Designing a minibinder against a Nitrospirota acylphosphatase

This site on a Nitrospirota acylphosphatase poses a problem of mixed chemistry. A helix presents alanines and a leucine between arginines, while a nearby strand and its flanking loops offer backbone hydrogen-bonding groups, a tyrosine and both kinds of charge. A binder has to cover the nonpolar surface without stripping water from polar groups that it cannot partner.

Target sequence: MTDSTDPATVRATISVAGRVQGVGYRAFALRVAAARGLRGTVRNLDDGRVELDVEGPKERIESLLNDLRTGPPAARVTDVRIEWGRATGRFSDFRISYEGGA

Starting binder, 76 residues: SEKYVLEAAFLNPDGSKLYVLLELKVADEEEAKEVAKELAEEIREIAKELGAKRVDIYFDYKVEDGEKGHLFIKLQ

The structures and the effects of every mutation are inferred from computation, and none is measured. Each mutant is made from, and compared with, the best design so far, called the parent sequence. Mutations are always in the binder, and target residues are identified as such.

1. The first mutant combines K17R and F72L. Lys17, on the binder's second strand, forms a salt bridge with target Asp93, and Phe72, on the fourth, rests against target Arg95. The predicted effect on the binder's hold is to loosen it. Arg17 only grazes target Asp93, and Leu72 has no lasting contact. Keeping the positive charge is apparently not enough to keep the salt bridge, though either loss could be responsible. The parent sequence stays.

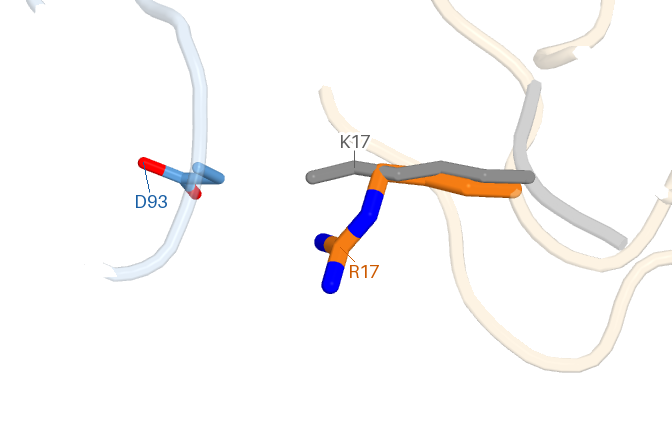
K17R beside target Asp93, with the old side chain in gray, the new one in orange and the target in blue. Each close-up shows one of several predicted models, with close polar atoms joined by dashes; the discussion ignores those that don't recur across predictions.

2. Next come P13L, Y19M and H70M. Pro13, in a loop, touches target Ala35; Tyr19, on the second strand, covers target Leu30 and Ala34; and His70, on the fourth, meets target Tyr98. The thing to know about this trio is that it greatly weakens the predicted interaction. The binder can no longer be placed reliably on the target. Trading three rings for flexible chains may cost the surface its defined shape.

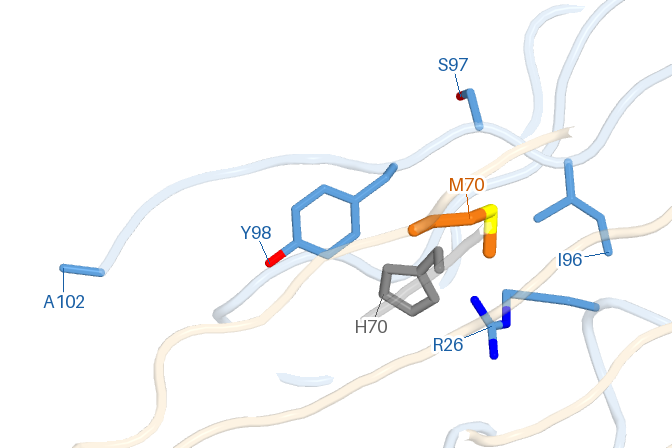
H70M with target Arg26, Ile96, Ser97, Tyr98 and Ala102.

3. F10I and L21M alter two residues facing the target helix: first-strand Phe10 lies against target Leu30 and Arg31, and second-strand Leu21 against target Ala27. The pair is expected to make a much looser binder than the parent sequence. No trustworthy bound arrangement emerges. Both replacements are nonpolar, which suggests that hydrophobicity alone does not satisfy this patch.

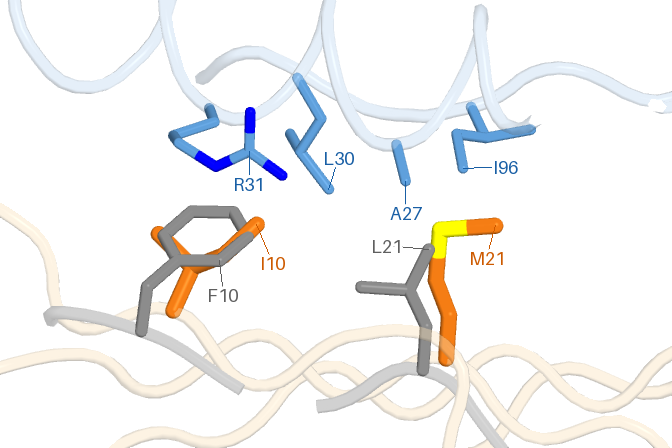
L21M and F10I with target Ala27, Leu30, Arg31 and Ile96.

4. P13F and L21I replace the proline touching target Ala35 and the leucine touching target Ala27. The modelled hold becomes far looser, and the binder's position is too uncertain for contacts to be read. Phenylalanine removes proline's restraint on the loop backbone, while isoleucine moves a branch closer to the strand. Either could disturb the fit.

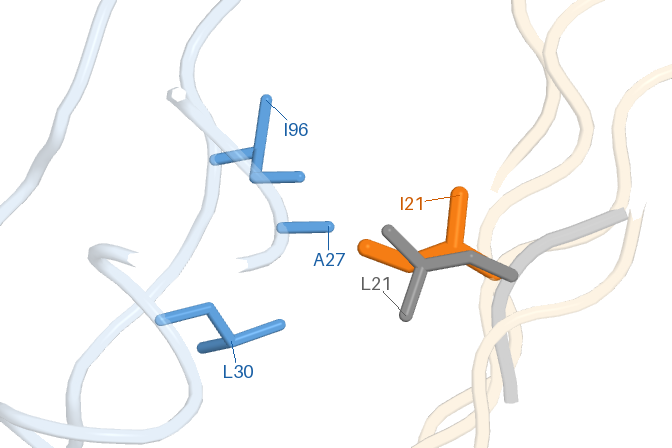
L21I, laid onto the parent's pose, with target Ala27, Leu30 and Ile96.

5. This mutant carries L21F and K74G. Leu21 meets target Ala27, while Lys74, on the fourth strand, pairs with target Asp93 and sits near the like charge of target Arg95. Together the mutations weaken the predicted interaction. Phe21 reaches target Ile96 as well as Ala27, and Pro13 gains target Ala34, but Gly74 makes no steady contact. Tyr19 also loses target Ala34, Tyr58 loses target Arg95, and Asp60 loses its hydrogen bond to target Tyr98. A local gain in packing seems to be outweighed by the missing salt bridge and shifts elsewhere.

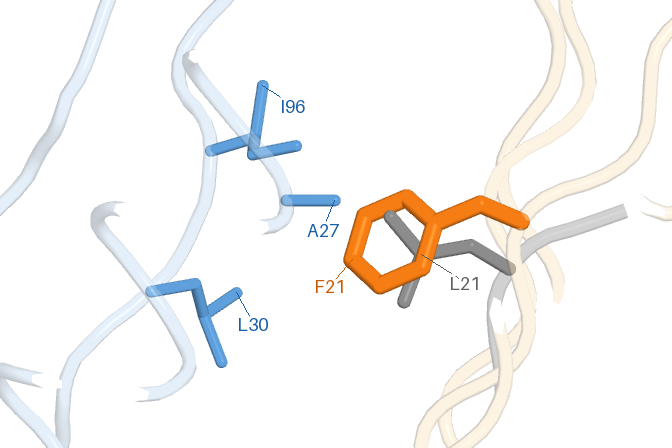
L21F with target Ala27, Leu30 and Ile96.

6. Y58L and H70Y remove one tyrosine and introduce another. Tyr58, on the third strand, nestles among target Leu30, Arg95, Ile96 and Tyr98 and hydrogen-bonds to the backbone of that isoleucine. His70 touches target Tyr98. Relative to the parent sequence, the prediction is a much looser binder, with no dependable placement. Leucine has neither the reach nor the hydroxyl of tyrosine, so it plausibly fails to span the target's helix and strand, although H70Y may contribute.

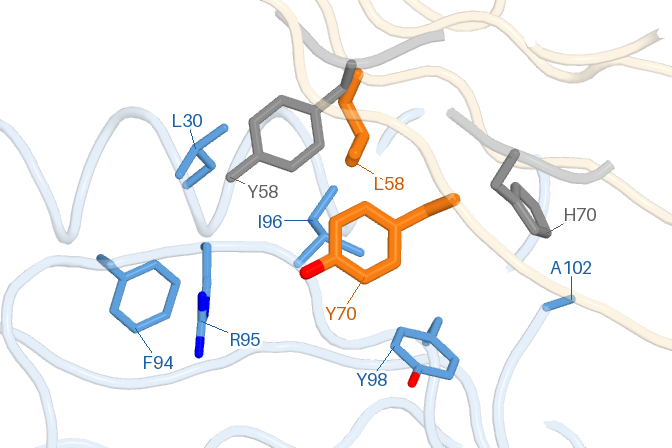
Y58L and H70Y with target Leu30, Phe94, Arg95, Ile96, Tyr98 and Ala102.

7. Y58L and H70Y return with D60E. Like Tyr58 and His70, third-strand Asp60 contacts target Tyr98, in its case by a hydrogen bond, and it also forms a salt bridge with target Arg26. The computed hold is again far looser than the parent's, and the complex is poorly defined. Lengthening the acidic side chain by one methylene evidently does not compensate for the other two mutations.

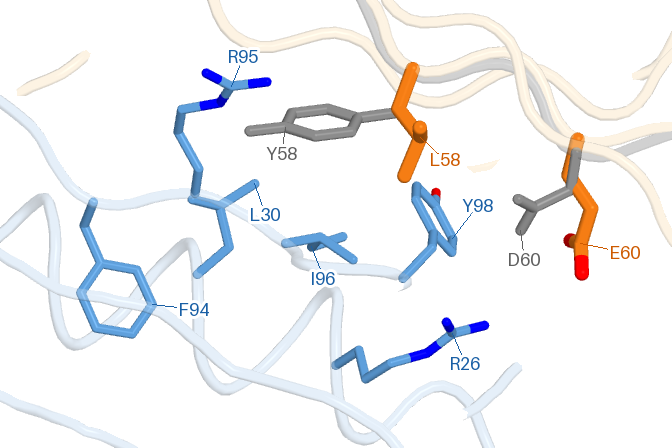
Y58L and D60E, laid onto the parent's pose, with target Arg26, Leu30, Arg95, Ile96 and Tyr98.

8. F10Y adds a hydroxyl to the ring lying on target Leu30 and Arg31, and P13F replaces the proline beside target Ala35. What matters about this pair is that it sharply weakens the modelled interaction. No clear binding geometry remains. A hydroxyl buried without a partner would be costly, but P13F is shared with mutant 4 and is at least as plausible a cause.

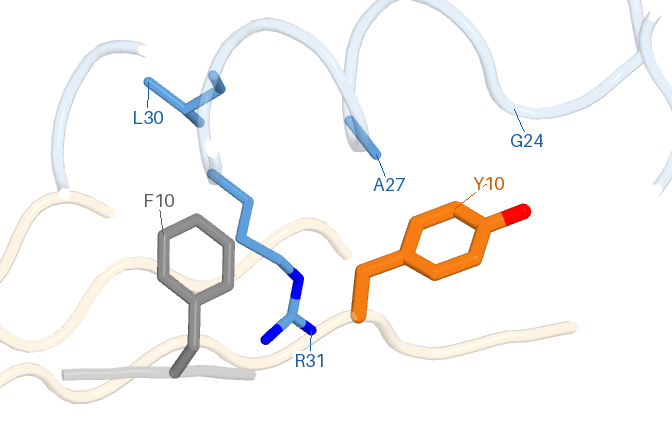
F10Y, laid onto the parent's pose, with target Gly24, Ala27, Leu30 and Arg31.

9. L21V and L22F change neighbours on the second strand. Leu21 touches target Ala27, whereas Leu22 has no regular contact with the target. The pair is predicted to make a tighter binder, and this mutant becomes the parent sequence. Val21 still meets target Ala27, and Phe22 stays out of the interface. Valine suits a β-strand and may fit more neatly here, while phenylalanine may alter the binder's own packing. The contacts do not show which matters.

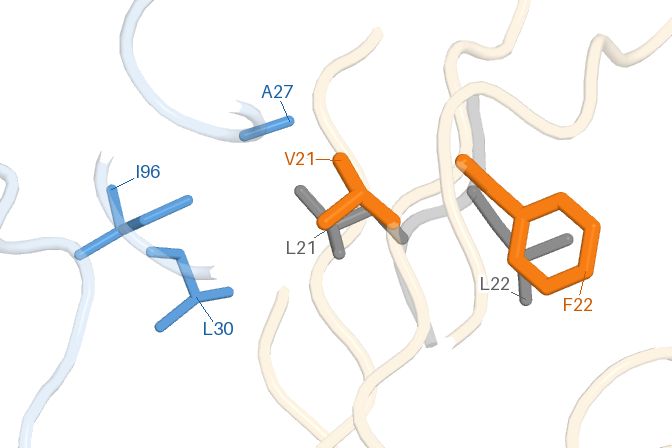
L21V and L22F with target Ala27, Leu30 and Ile96.

10. The next mutant has E7H, Y19F and D60A. In the new parent sequence, first-strand Glu7 touches target Ala27, and Tyr19 covers target Leu30 and Ala34. Asp60 pairs with target Arg26 and both touches and hydrogen-bonds to target Tyr98. The effect on the predicted hold is a severe loosening, with no reliable docking. Alanine cannot make the polar contacts of Asp60, which offers one explanation, but the lost Tyr19 hydroxyl and Glu7 charge could also count.

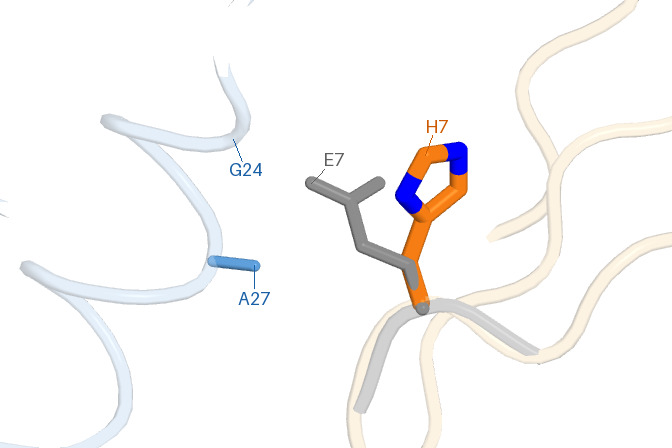
E7H, laid onto the parent's pose, with target Gly24 and Ala27.

11. P13E puts an acid where proline meets target Ala35, and Y58A trims the tyrosine that contacts target Leu30, Arg95, Ile96 and Tyr98. The point to take is that the computed interaction weakens greatly. The binder finds no convincing position. A methyl group would leave the ring's space empty and its hydrogen bond unmade, and glutamate is probably a poor partner for the target's alanine.

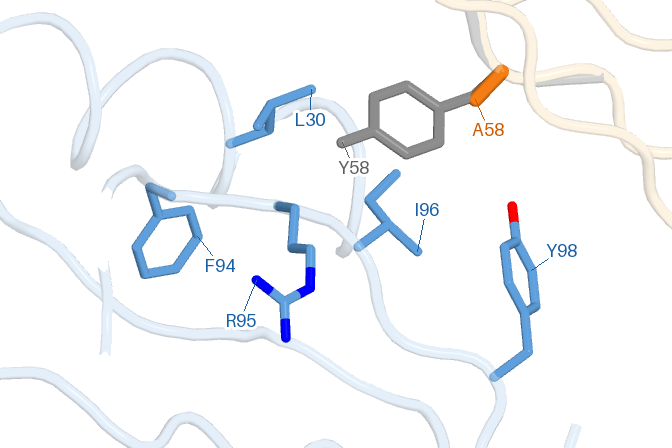
Y58A, laid onto the parent's pose, with target Leu30, Phe94, Arg95, Ile96 and Tyr98.

12. E49K lies in the binder's helix and D65S in a loop, and neither original residue makes sustained contact with the target. These mutations are expected to give a tighter binder, and both join L21V and L22F in the parent sequence. Lys49 and Ser65 also stay clear of the target, so contacts do not explain the gain. The binder becomes less negative, which might affect its own fold or its long-range electrostatics.

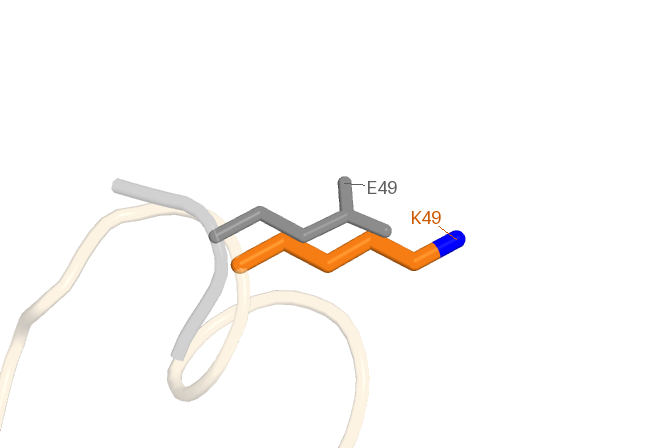
E49K, with no target residue near enough to be drawn.

13. V63T changes a third-strand residue outside the interface, and H70E replaces the histidine against target Tyr98. The modelled hold is much looser. Yet Glu70 forms a salt bridge with target Arg26 and touches target Tyr98 and Ala102. Thr63 remains uninvolved, and Asp60 stops packing against target Tyr98. Perhaps a second carboxylate near Asp60 costs more in repulsion and desolvation than it returns. A new salt bridge does not guarantee a better design.

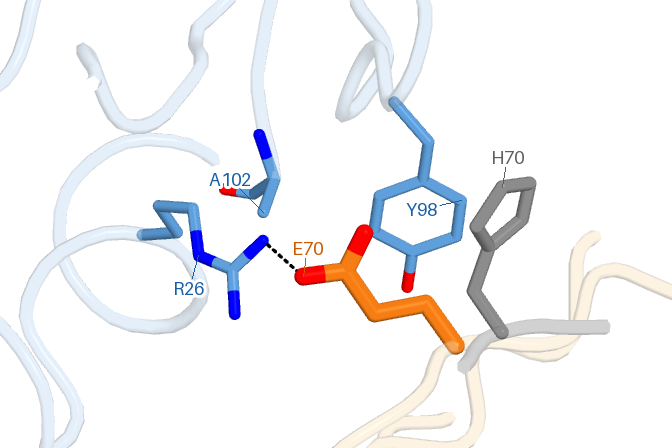
H70E with target Arg26, Tyr98 and Ala102.

14. P13E, Y19F and Y58L all involve the target helix. Pro13 meets target Ala35, Tyr19 covers target Leu30 and Ala34, and Tyr58 spans from target Leu30 to the strand around Ile96. The prediction is a far looser binder than the parent sequence, without a settled orientation. P13E and Y58L have each appeared in much poorer mutants already, so little can be concluded about the Tyr19 hydroxyl.

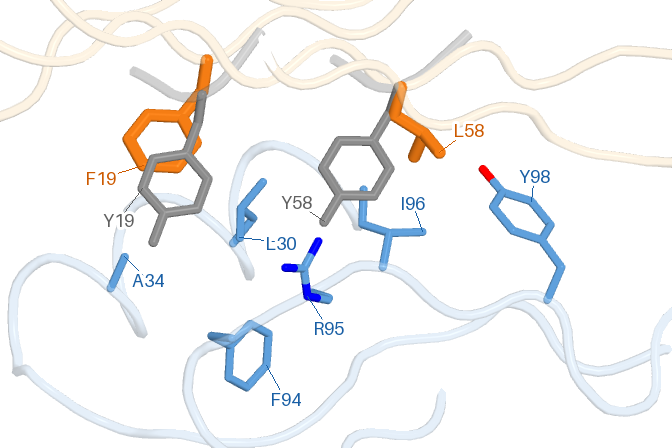
Y58L and Y19F with target Leu30, Ala34, Phe94, Arg95, Ile96 and Tyr98.

15. P13L and D60V replace the proline at target Ala35 and the aspartate that engages target Arg26 and Tyr98. The thing to know here is that the predicted interaction is much weaker. Leu13 lies against target Ala35 and Gly37, and its backbone hydrogen-bonds to that of target Ala34, but Val60 merely brushes target Tyr98. Losing the polar contacts of Asp60 may outweigh these gains, and a loop without proline may also be costlier to hold in place.

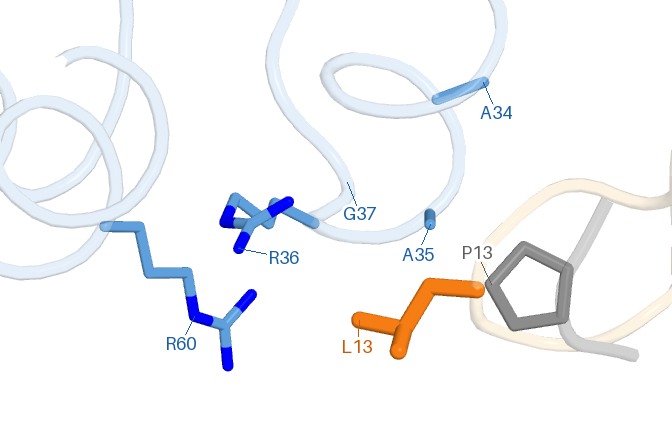
P13L with target Ala34, Ala35, Arg36, Gly37 and Arg60.

16. V21I adds a carbon to the side chain on target Ala27, and Y58L replaces the tyrosine bonded to the backbone of target Ile96. The expected hold is far looser, and the bound geometry is uncertain. Every mutant so far that lacks Tyr58 behaves this way, whatever accompanies it. That implicates the tyrosine, although none of them changes it alone.

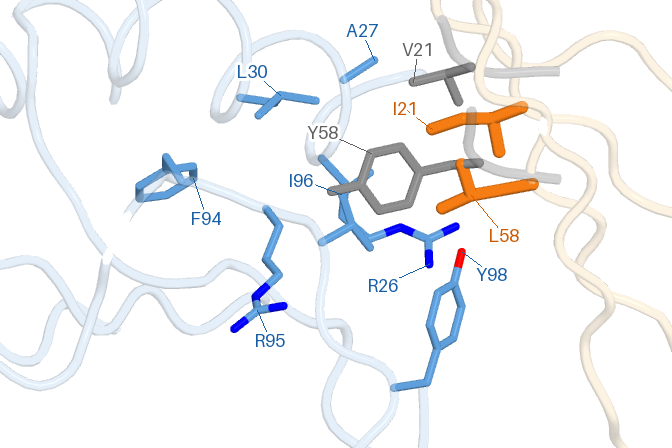
Y58L and V21I with target Arg26, Ala27, Leu30, Arg95, Ile96 and Tyr98.

17. E7Q, F10V and K62E come together. Glu7 now only skims target Gly24 and Ala27, Phe10 lies on target Leu30 and Arg31, and third-strand Lys62 has no stable target contact. The three are predicted to make a tighter binder, and all enter the parent sequence. Val10 touches target Arg31 and Ala35, while Gln7 and Glu62 remain as peripheral as their predecessors. Ala8 gains target Ala27, and Pro13 gains target Arg36 and Gly37. The smaller residue at position 10 may let the sheet settle closer to the target helix, though the charge changes could share the credit.

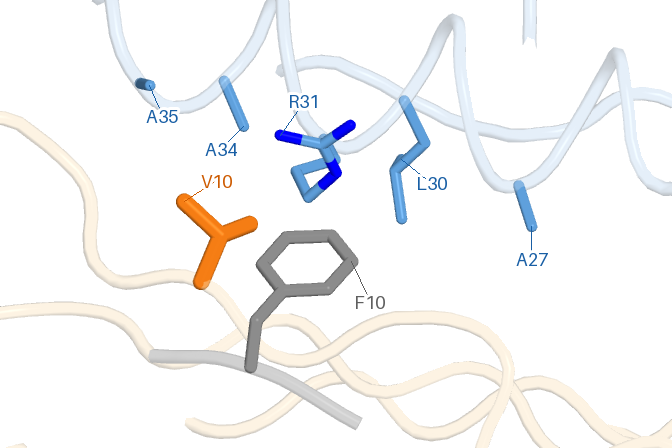
F10V with target Ala27, Leu30, Arg31, Ala34 and Ala35.

18. Y19H and F72D exchange two aromatic residues. Tyr19 covers target Leu30 and Ala34, and Phe72 by now has no persistent contact with the target. The pair weakens the computed interaction and is not kept. His19 retains the same partners and Asp72 gains none, so the contacts give no clear reason. A smaller, more polar ring may cover the patch less well, and aspartate is generally unfavorable in a strand.

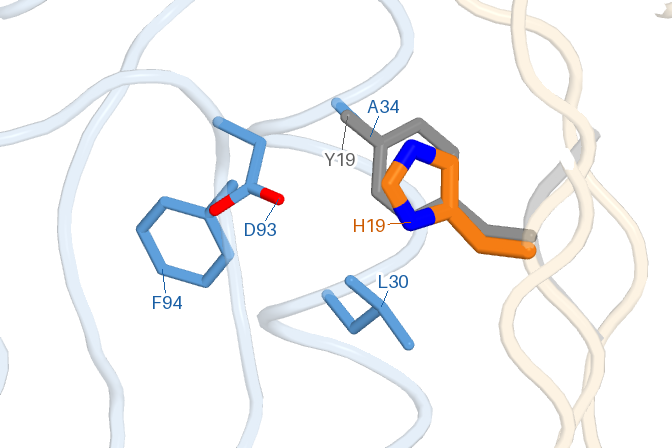
Y19H with target Leu30, Ala34, Asp93 and Phe94.

19. V21E and D56G replace the valine against target Ala27 and a third-strand aspartate close to the like charge of target Asp93. Relative to the parent sequence, the modelled binder is much looser and cannot be positioned with any certainty. Any relief of repulsion is probably overwhelmed by placing a charge on nonpolar surface, by making the strand more flexible with glycine, or by both.

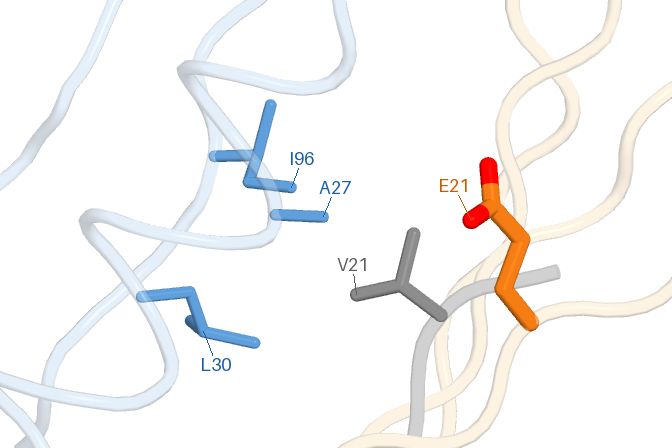
V21E, laid onto the parent's pose, with target Ala27, Leu30 and Ile96.

The best design overall is mutant 17, which carries E7Q, F10V, L21V, L22F, E49K, K62E and D65S. It is predicted to bind far better than the starting design, and its interface is modelled with confidence.

Final sequence: SEKYVLQAAVLNPDGSKLYVVFELKVADEEEAKEVAKELAEEIREIAKKLGAKRVDIYFDYEVESGEKGHLFIKLQ

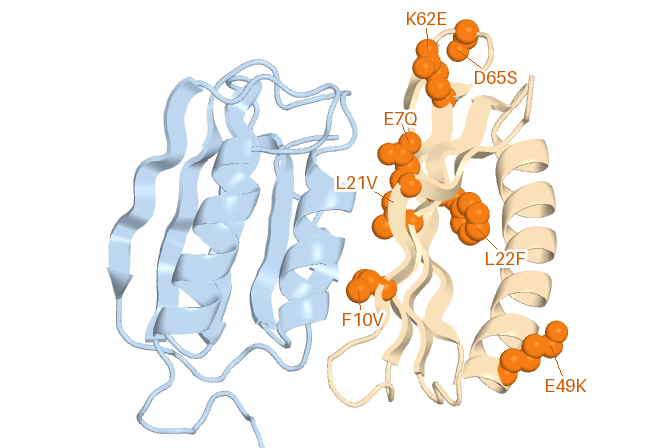
The final complex, with the target in pale blue, the binder in pale orange and side chains that differ from the start as orange spheres.

Against the target helix, the predictions favor compact nonpolar side chains: Ala8 and Val21 at target Ala27, Val10 at target Arg31 and Ala35, and Pro13 where the helix ends. Beside them, they favor Tyr19 over target Leu30 and Ala34, and especially Tyr58, which spans helix and strand and hydrogen-bonds to the backbone of target Ile96. The favored rim is polar, with Lys17 pairing with target Asp93, and Asp60 and His70 meeting target Tyr98.

The predictions argue against replacing Pro13, Tyr19, Tyr58 or Asp60, putting an acid at position 21 or 70, or introducing glycine into the strands. Even mild exchanges, such as isoleucine at position 10 or 21, appear only in much poorer mutants. Because every mutant changes several residues, these preferences are best supported where the same pattern recurs with different partners, as it does for Pro13 and Tyr58.